# Editing a nanobody against DosR

The modelled nanobody site on DosR was a patch of helices and adjoining loops, rich in arginine and dotted with small polar side chains. The target, also called transcriptional regulatory protein DevR, came from actinomycetes, and the sequence used may be just one domain of it.

Target sequence: MVAAGDALLSPGVTRRLIAEFSEHAKQPPSATFSELTDREREVLTLVAEGLTNAEIGERLYMSPATARTHVSRILTKLNARDRTQLVVLAYESGLVRPGWQ

Starting nanobody: EVQLVESGGGLVQPGGSLRLSCAASGRTISDANMAWYRQAPGKGRELVAGIFSDGDTFYADSVKGRFTISRDNAKNTLYLQMNSLRPEDTAVYYCVAAYVPDDDDDDYGGGYEVYWGQGTLVTVSS

A model of the two together, with the target as the first chain:
Amino acid sequence: MVAAGDALLSPGVTRRLIAEFSEHAKQPPSATFSELTDREREVLTLVAEGLTNAEIGERLYMSPATARTHVSRILTKLNARDRTQLVVLAYESGLVRPGWQ
Amino acid sequence: EVQLVESGGGLVQPGGSLRLSCAASGRTISDANMAWYRQAPGKGRELVAGIFSDGDTFYADSVKGRFTISRDNAKNTLYLQMNSLRPEDTAVYYCVAAYVPDDDDDDYGGGYEVYWGQGTLVTVSS
């Protein structure tokens, strides 16, 4: 039975997704990041730096809607459920380093 | 609510072909990014192929030229045509649908909804 306040996710599906991510969190996503285009890699880097779609658009000379499309494709290619998971993947893979400046 | 049911797996000899189907219910797949993932015994899940909501496609290097992803929006069904199968293609194949929220998510959306099927086994063996 699905019992999720007003959410579409079930606890079992959520727990399974967390377990799958945790299993891979300490290993570089080898083939996964190689499957991103150069442009998608640029977008992922800026997502991990905390930029919004509008800010990415300004930085990379594209519309915010175009930036959102790239983020959506990255989510699909990396099996990520949200933007926060992309940030975690980018840091744990070494694509970006923590910025404590 | 959204359910994905894969079919078409089975045992096939190397060099053979199979066509996987993923029937979706509860929501139209025309709005989703769809993908096939696979998991071989003792390994993690890996992306095989994807088809985005705008129709653009992507393939992992290991399957490029041999596999073709497609969808039929009228039947709400995703397909994976697998040709020239190899023993290393042996895995459980999963259908995945990812729905992106309408036009309001500039930062974090808690609204990406990802659904997985239960999988269909493909065994490529002499």
């Amino acid at each position: 039975m699905v019992a999720a306040g007003d959410a579409l996710l079930s606890p079992g599906v959520t727990r399974r997704l967390i377990a799958e991510f945790s299993e891979h969190a300490k290993q570089p996503p080898s083939a996964t990041f190689s499957e991103l285009t150069d442009r998608e890699r640029e977008v992922l880097t800026l997502v991990a730096e905390g930029l919004t779609n509008a800010e990415i658009g300004e930085r990379l000379y594209m519309s915010p809607a175009t930036a959102r499309t790239h983020v959506s494709r990255i989510l699909t290619k990396l099996n990520a459920r949200d933007r926060t998971q992309l940030v975690v993947l980018a840091y744990e893979s070494g694509l970006v380093r923590p910025g404590w400046q | 609510e959204v359910q994905l049911v894969e079919s078409g797996g089975g045992l096939v000899q190397p060099g053979g072909s199979l066509r996987l189907s993923c029937a979706a219910s509860g929501r139209t797949i025309s709005d989703a990014n769809m993908a096939w993932y696979r998991q071989a015994p003792g390994k993690g899940r890996e992306l095989v192929a994807g088809i985005f909501s705008d129709g653009d496609t992507f393939y992992a290097d290991s399957v490029k030229g041999r596999f073709t992803i497609s969808r039929d929006n009228a039947k709400n069904t995703l397909y994976l045509q697998m040709n020239s199968l190899r023993p290393e293609d042996t895995a459980v194949y999963y259908c995945v649908a990812a729905y992106v929220p309408d036009d309001d998510d500039d930062d974090y959306g808690g609204g990406y909804e990802v659904y997985w099927g239960q999988g269909t086994l493909v065994t490529v063996s002499s």

Nothing was measured at the bench: all structures were predicted, and each effect was judged from the computed interface. Every mutant was built on and compared with the parent sequence, meaning the best design up to that point. All edits were in the binder.

## p.Asn33His and p.Asp56Ser

Histidine replaced Asn33 in CDR1, and serine replaced Asp56 in CDR2. The starting nanobody had no reliable placement on DosR, so neither old residue had assignable contacts. Predicted binding was reduced, and both edits were dropped. The mutant could not be placed either, leaving no structural explanation.

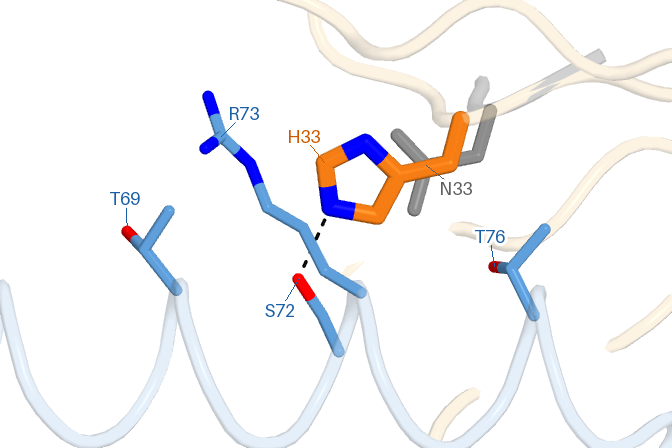
The p.Asn33His edit, with the old side chain in gray, the new one in orange, and target Thr69, Ser72, Arg73 and Thr76 in blue. The close-ups each come from a single predicted structure, whose polar contacts are dashed; the description keeps to bonds found in a majority of the models.

## p.Phe58Tyr

This edit added a hydroxyl to Phe58 in CDR2, whose partners were likewise unknown. It was computed to be favorable, and the mutant became the parent sequence. The complex now had a well-defined arrangement, with Tyr58 lying against target Glu35 and Lys77. A ring with a polar tip probably suited these charged neighbors better than a purely hydrophobic one.

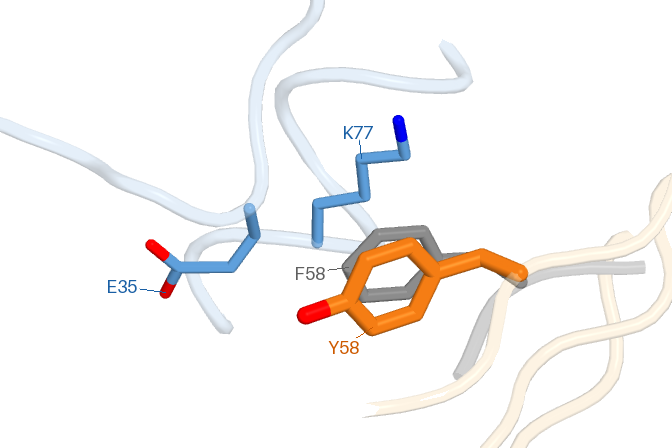
The p.Phe58Tyr edit beside target Glu35 and Lys77.

## p.Val100Thr and p.Asp102Glu

In CDR3, Val100, which rested on target Arg68 and Ser72, became threonine. Asp102, whose backbone hydrogen-bonded to that arginine, became glutamate. The mutant was expected to be a weaker binder and was set aside. Its placement was uncertain, and either the added polarity or the longer acid could have been responsible.

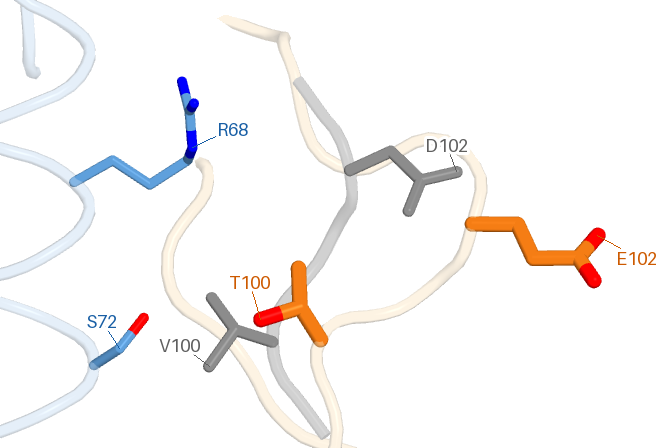
The p.Val100Thr and p.Asp102Glu edits near target Arg68 and Ser72.

## p.Tyr58Val and p.Asp104Thr

Valine replaced the Tyr58 ring that lay against target Glu35 and Lys77, while threonine replaced CDR3 Asp104, which only grazed target Arg68. Predicted binding was greatly reduced, so the parent sequence stood. No dependable pose remained. Losing the ring seemed the likelier cause, since valine has much less reach, but the edits were not separated.

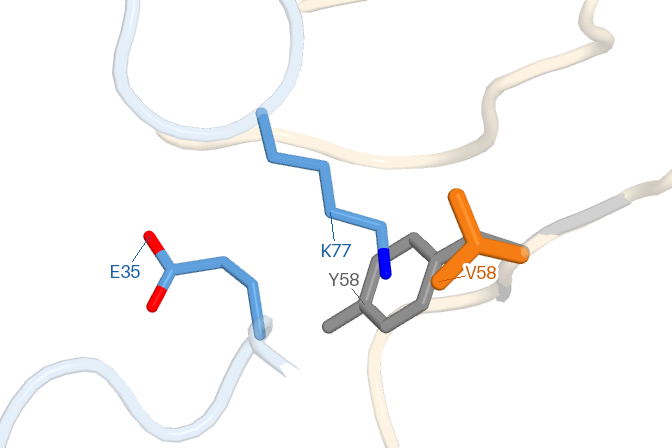
The p.Tyr58Val edit overlaid on the parent pose, with target Glu35 and Lys77.

## p.Asp54Gly

Asp54 in CDR2, which formed a salt bridge with target Arg73, was cut back to glycine. This was computed to be strongly unfavorable and was not kept. The nanobody no longer had a clear position on the target. The charge pair probably helped anchor CDR2, although glycine may also have loosened the loop.

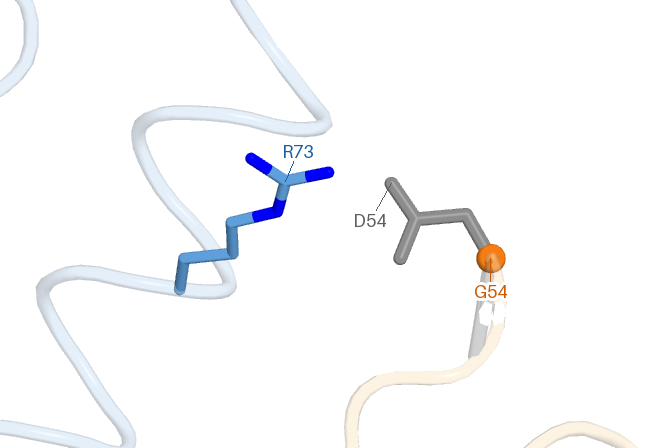
The p.Asp54Gly edit overlaid on the parent pose, with target Arg73.

## p.Asp54Gln and p.Tyr108Asp

Here Asp54, the partner of target Arg73, became neutral glutamine, and CDR3 Tyr108, in light contact with target Arg83, became aspartate. The mutant was expected to be a much weaker binder and was discarded. Its contacts could not be assigned. Like glycine, glutamine cannot form a salt bridge, which fitted a need for charge at position 54, though removing the tyrosine may have contributed.

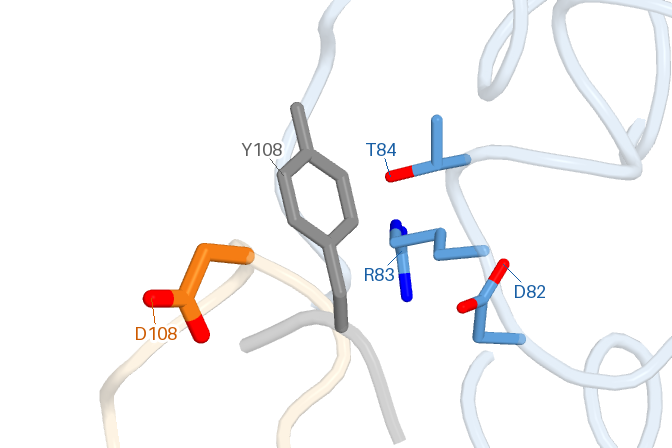
The p.Tyr108Asp edit overlaid on the parent pose, with target Asp82, Arg83 and Thr84.

## p.Asn33His and p.Tyr58Asn

Histidine replaced Asn33, which hydrogen-bonded to target Ser72 and Thr76 and sat against the latter. Asparagine replaced Tyr58, the ring on target Glu35 and Lys77. Predicted binding was sharply reduced, and neither edit was carried forward. With no trustworthy pose to inspect, disturbed hydrogen bonding and lost aromatic packing were both plausible causes.

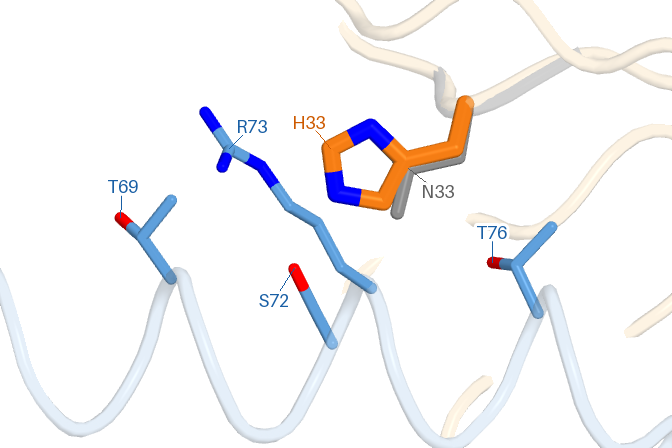
The p.Asn33His edit overlaid on the parent pose, with target Thr69, Ser72, Arg73 and Thr76.

## p.Phe52Tyr

A hydroxyl was added to CDR2 Phe52, which nestled against target Arg73, Thr76 and Lys77. The edit was computed to be highly unfavorable and was rejected. The modelled complex lost its definition. Unlike position 58, this site may have offered a hydroxyl neither room nor a bonding partner among the nonpolar parts of those target side chains.

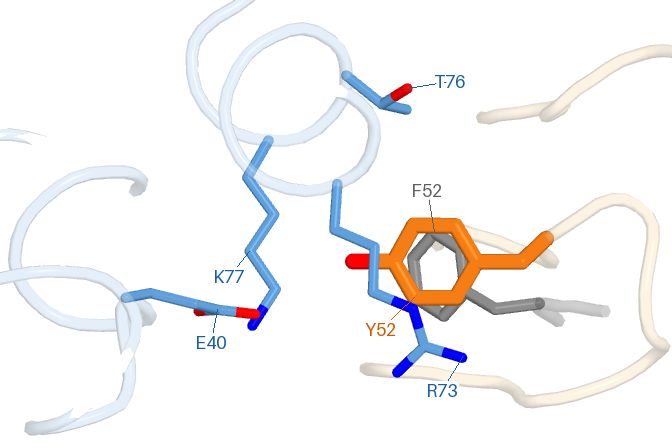
The p.Phe52Tyr edit among target Glu40, Arg73, Thr76 and Lys77.

## p.Ala98Met and p.Gly111Ser

Two small CDR3 residues were enlarged: Ala98, which brushed target Thr76, to methionine, and Gly111, which had no consistent partner, to serine. Predicted binding was improved, and both edits entered the parent sequence.

Met98 lay against target Leu75 and Thr76, while Ser111 skimmed target Arg81 and Asp82. Binder Tyr112 gained a main-chain hydrogen bond with the backbone of target Arg81. Meanwhile, binder Val100 eased off target Ser72, and binder Asp102 lost its bond to target Arg68. Added hydrophobic contact and backbone pairing probably outweighed these losses, though neither edit could be credited alone.

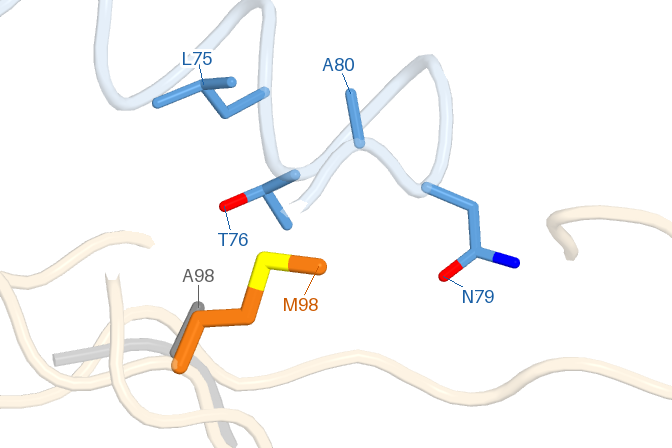
The p.Ala98Met edit beside target Leu75, Thr76, Asn79 and Ala80.

## p.Phe52Ile and p.Asp107Leu

Isoleucine took the place of Phe52 on target Arg73, Thr76 and Lys77, and leucine that of CDR3 Asp107 on target Thr52. A far weaker binder was expected, and the parent sequence was retained. The mutant had no reliable placement. A branched side chain may have been a poor substitute for the flat ring, but losing an acid near this basic surface could also have mattered.

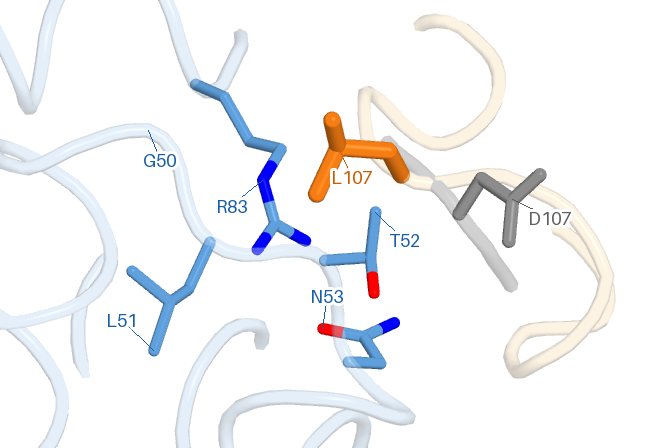
The p.Asp107Leu edit overlaid on the parent pose, with target Thr52, Asn53 and Arg83.

## p.Met98Glu and p.Asp106Glu

Glutamate replaced both Met98, which contacted target Leu75 and Thr76, and CDR3 Asp106, then salt-bridged to target Arg68. The pair was computed to be very unfavorable and was dropped. No clear pose emerged. The cost of burying a charge against the target leucine seemed a likelier reason than the lengthening of an existing acid.

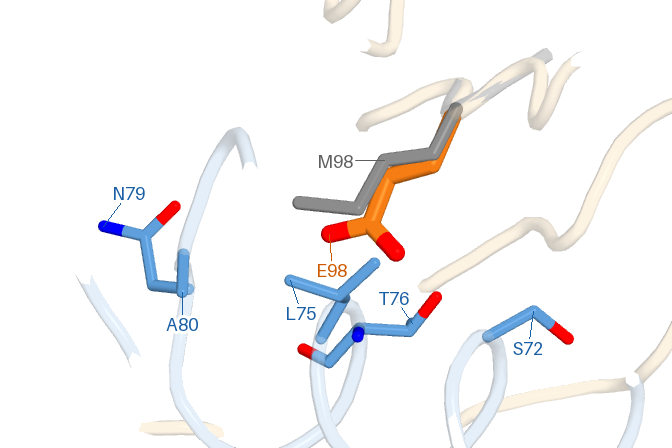
The p.Met98Glu edit overlaid on the parent pose, with target Leu75, Thr76 and Asn79.

## p.Val100Ala

Val100, by now only brushing target Arg68 and Ser72, was trimmed to alanine. This mutant was expected to be a stronger binder and became the parent sequence. Ala100 kept just a glancing contact with target Arg68, so the contacts did not explain the gain.

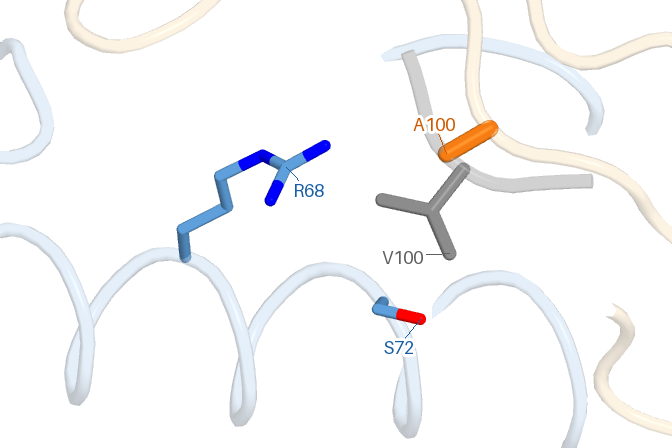
The p.Val100Ala edit near target Arg68 and Ser72.

## p.Asp106Glu and p.Val114Ile

Asp106, whose backbone now hydrogen-bonded to target Asn53, became glutamate, and CDR3 Val114, resting on target Arg81, became isoleucine. Predicted binding was improved, and both edits were kept.

Each new residue preserved its predecessor's contact. Elsewhere, binder Asn33 lost its bond to the backbone of target Ser72, and binder Tyr112 stopped leaning on that serine. Isoleucine may have covered the arginine's aliphatic stem more fully, but the contacts gave no clear reason. Tolerance of Glu106 here pointed to p.Met98Glu as the earlier liability.

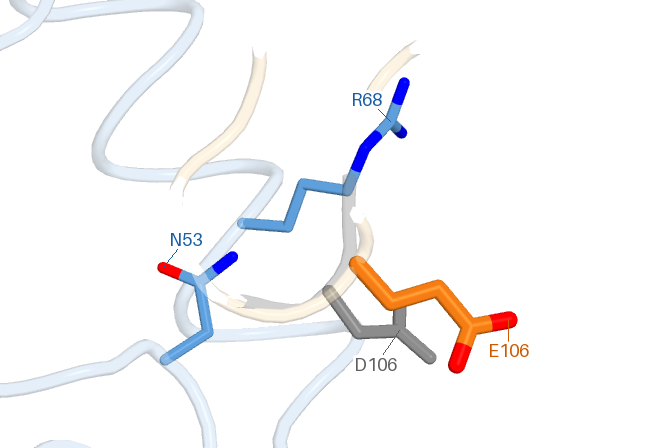
The p.Asp106Glu edit with target Asn53 and Arg68.

## p.Phe52Gly and p.Asp56Leu

Glycine removed the Phe52 ring from target Arg73, Thr76 and Lys77, and leucine replaced Asp56, which lay against that same arginine and formed a salt bridge with it. Predicted binding was heavily reduced, leaving the parent sequence in place. The mutant could not be positioned with confidence, plausibly because CDR2 had lost both aromatic packing and a complementary charge.

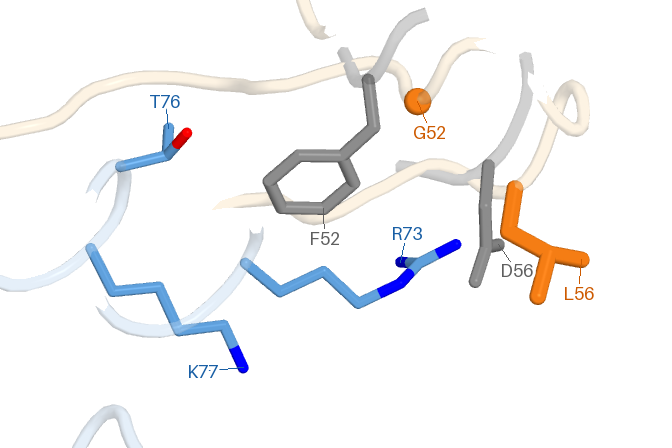
The p.Phe52Gly and p.Asp56Leu edits beside target Arg73, Thr76 and Lys77.

## p.Met98Phe and p.Tyr112Arg

Met98, on target Leu75 and Thr76, became phenylalanine. Arginine replaced CDR3 Tyr112, which hydrogen-bonded to target Ser72, lay against target Leu75 and Arg81, and paired with the latter's backbone. The combination was computed to be favorable and was adopted.

Phe98 contacted target Thr76 and Asn79. Arg112 gave up the serine bond but kept the packing and backbone pairing. Binder Ser111 settled against target Arg81, while binder Trp116 left target Asn79. The new ring may have fitted its site better while arginine's long stem stood in for tyrosine, but their contributions were not isolated.

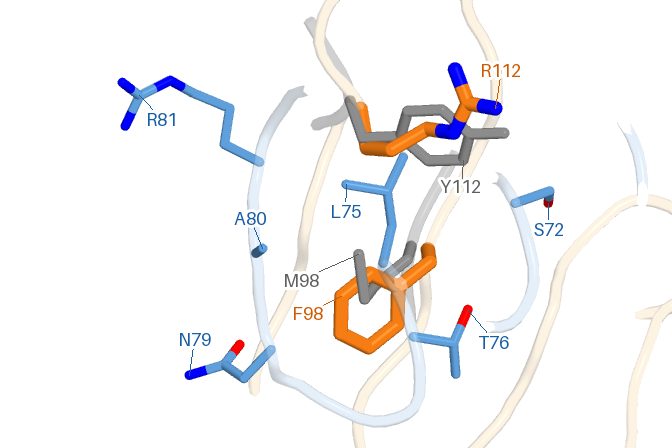
The p.Met98Phe and p.Tyr112Arg edits with target Ser72, Leu75, Thr76, Asn79 and Arg81.

## p.Asn33His and p.Arg112Phe

Histidine replaced Asn33, which hydrogen-bonded to target Ser72 and Thr76. Phenylalanine replaced Arg112, which lay along target Leu75 and Arg81. The mutant was expected to be a much weaker binder and was not retained.

His33 still touched target Thr76 but lacked the hydrogen bonds. Phe112 rested on target Ser72 and Leu75, keeping the backbone pairing with target Arg81 but not the packing. Binder Gly109, Ser111 and Trp116 gained contacts with target Arg83, Asp82 and Asn79, respectively. However, binder Leu47 and Phe52 lost their packing on target Lys77, as did binder Asp56 on target Arg73. Every His33 mutant had fared worse, suggesting that asparagine's hydrogen bonds mattered, although that edit was never made alone.

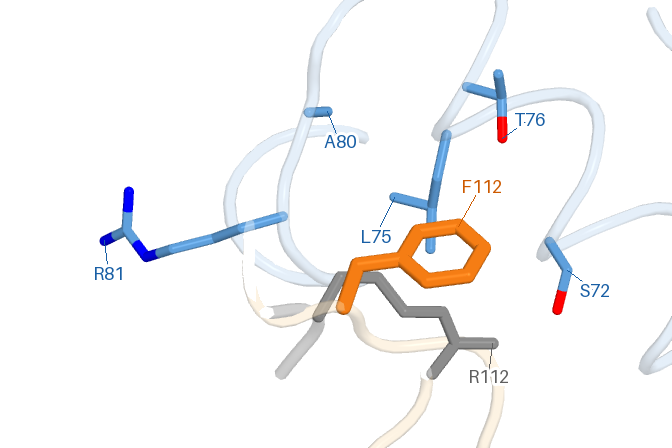
The p.Arg112Phe edit with target Ser72, Leu75 and Arg81.

## The resulting design

The best design overall carried p.Phe58Tyr, p.Ala98Phe, p.Val100Ala, p.Asp106Glu, p.Gly111Ser, p.Tyr112Arg and p.Val114Ile. It was expected to be a far stronger binder than the starting nanobody, and its interface was predicted with confidence.

Final nanobody: EVQLVESGGGLVQPGGSLRLSCAASGRTISDANMAWYRQAPGKGRELVAGIFSDGDTYYADSVKGRFTISRDNAKNTLYLQMNSLRPEDTAVYYCVAFYAPDDDDEDYGGSREIYWGQGTLVTVSS

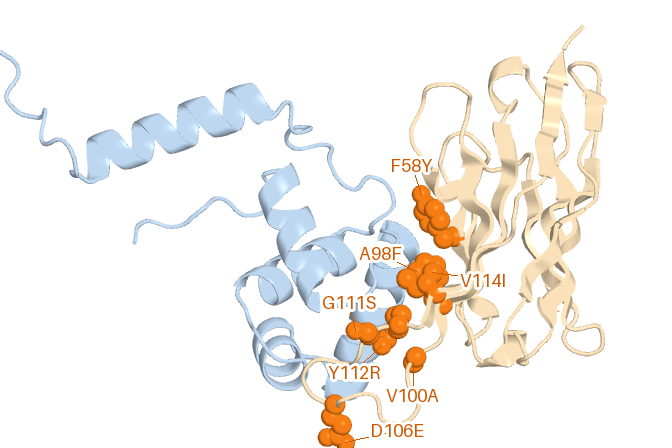
The whole final complex, with the target in pale blue, the binder in pale orange, and side chains that differ from the start as orange spheres.

## What this target wanted from a binder

Around target Arg73, Thr76 and Lys77, the predictions favored aromatic rings flanked by acids: binder Phe52 for packing, Asp54 and Asp56 for pairing with the arginine, and Tyr58 against the lysine and target Glu35. Single edits supported the choices at 52, 54 and 58 most directly. Binder Asn33 supplied a compact amide for target Ser72 and Thr76. In the unedited framework, Tyr37 hydrogen-bonded to the target backbone at Thr76, Lys77 and Asn79, and Leu47 contacted target Glu35 and Lys77.

In CDR3, the favored designs had a large nonpolar residue at 98 and a small one at 100. Binder residues 106 to 108 made main-chain hydrogen bonds to target Asn53 and Arg83. Binder Ser111, Arg112 and Ile114 gathered around target Arg81, with backbone pairing from position 112 and a hydrogen bond from the serine to target Asp82.

The predictions disfavored a hydroxyl on the ring at binder position 52 and removal of the acid at 54. Less certainly, because these edits came in pairs, they also argued against histidine at 33, nonaromatic residues at 52 or 58, loss of the acid at 56, and a negative charge at 98.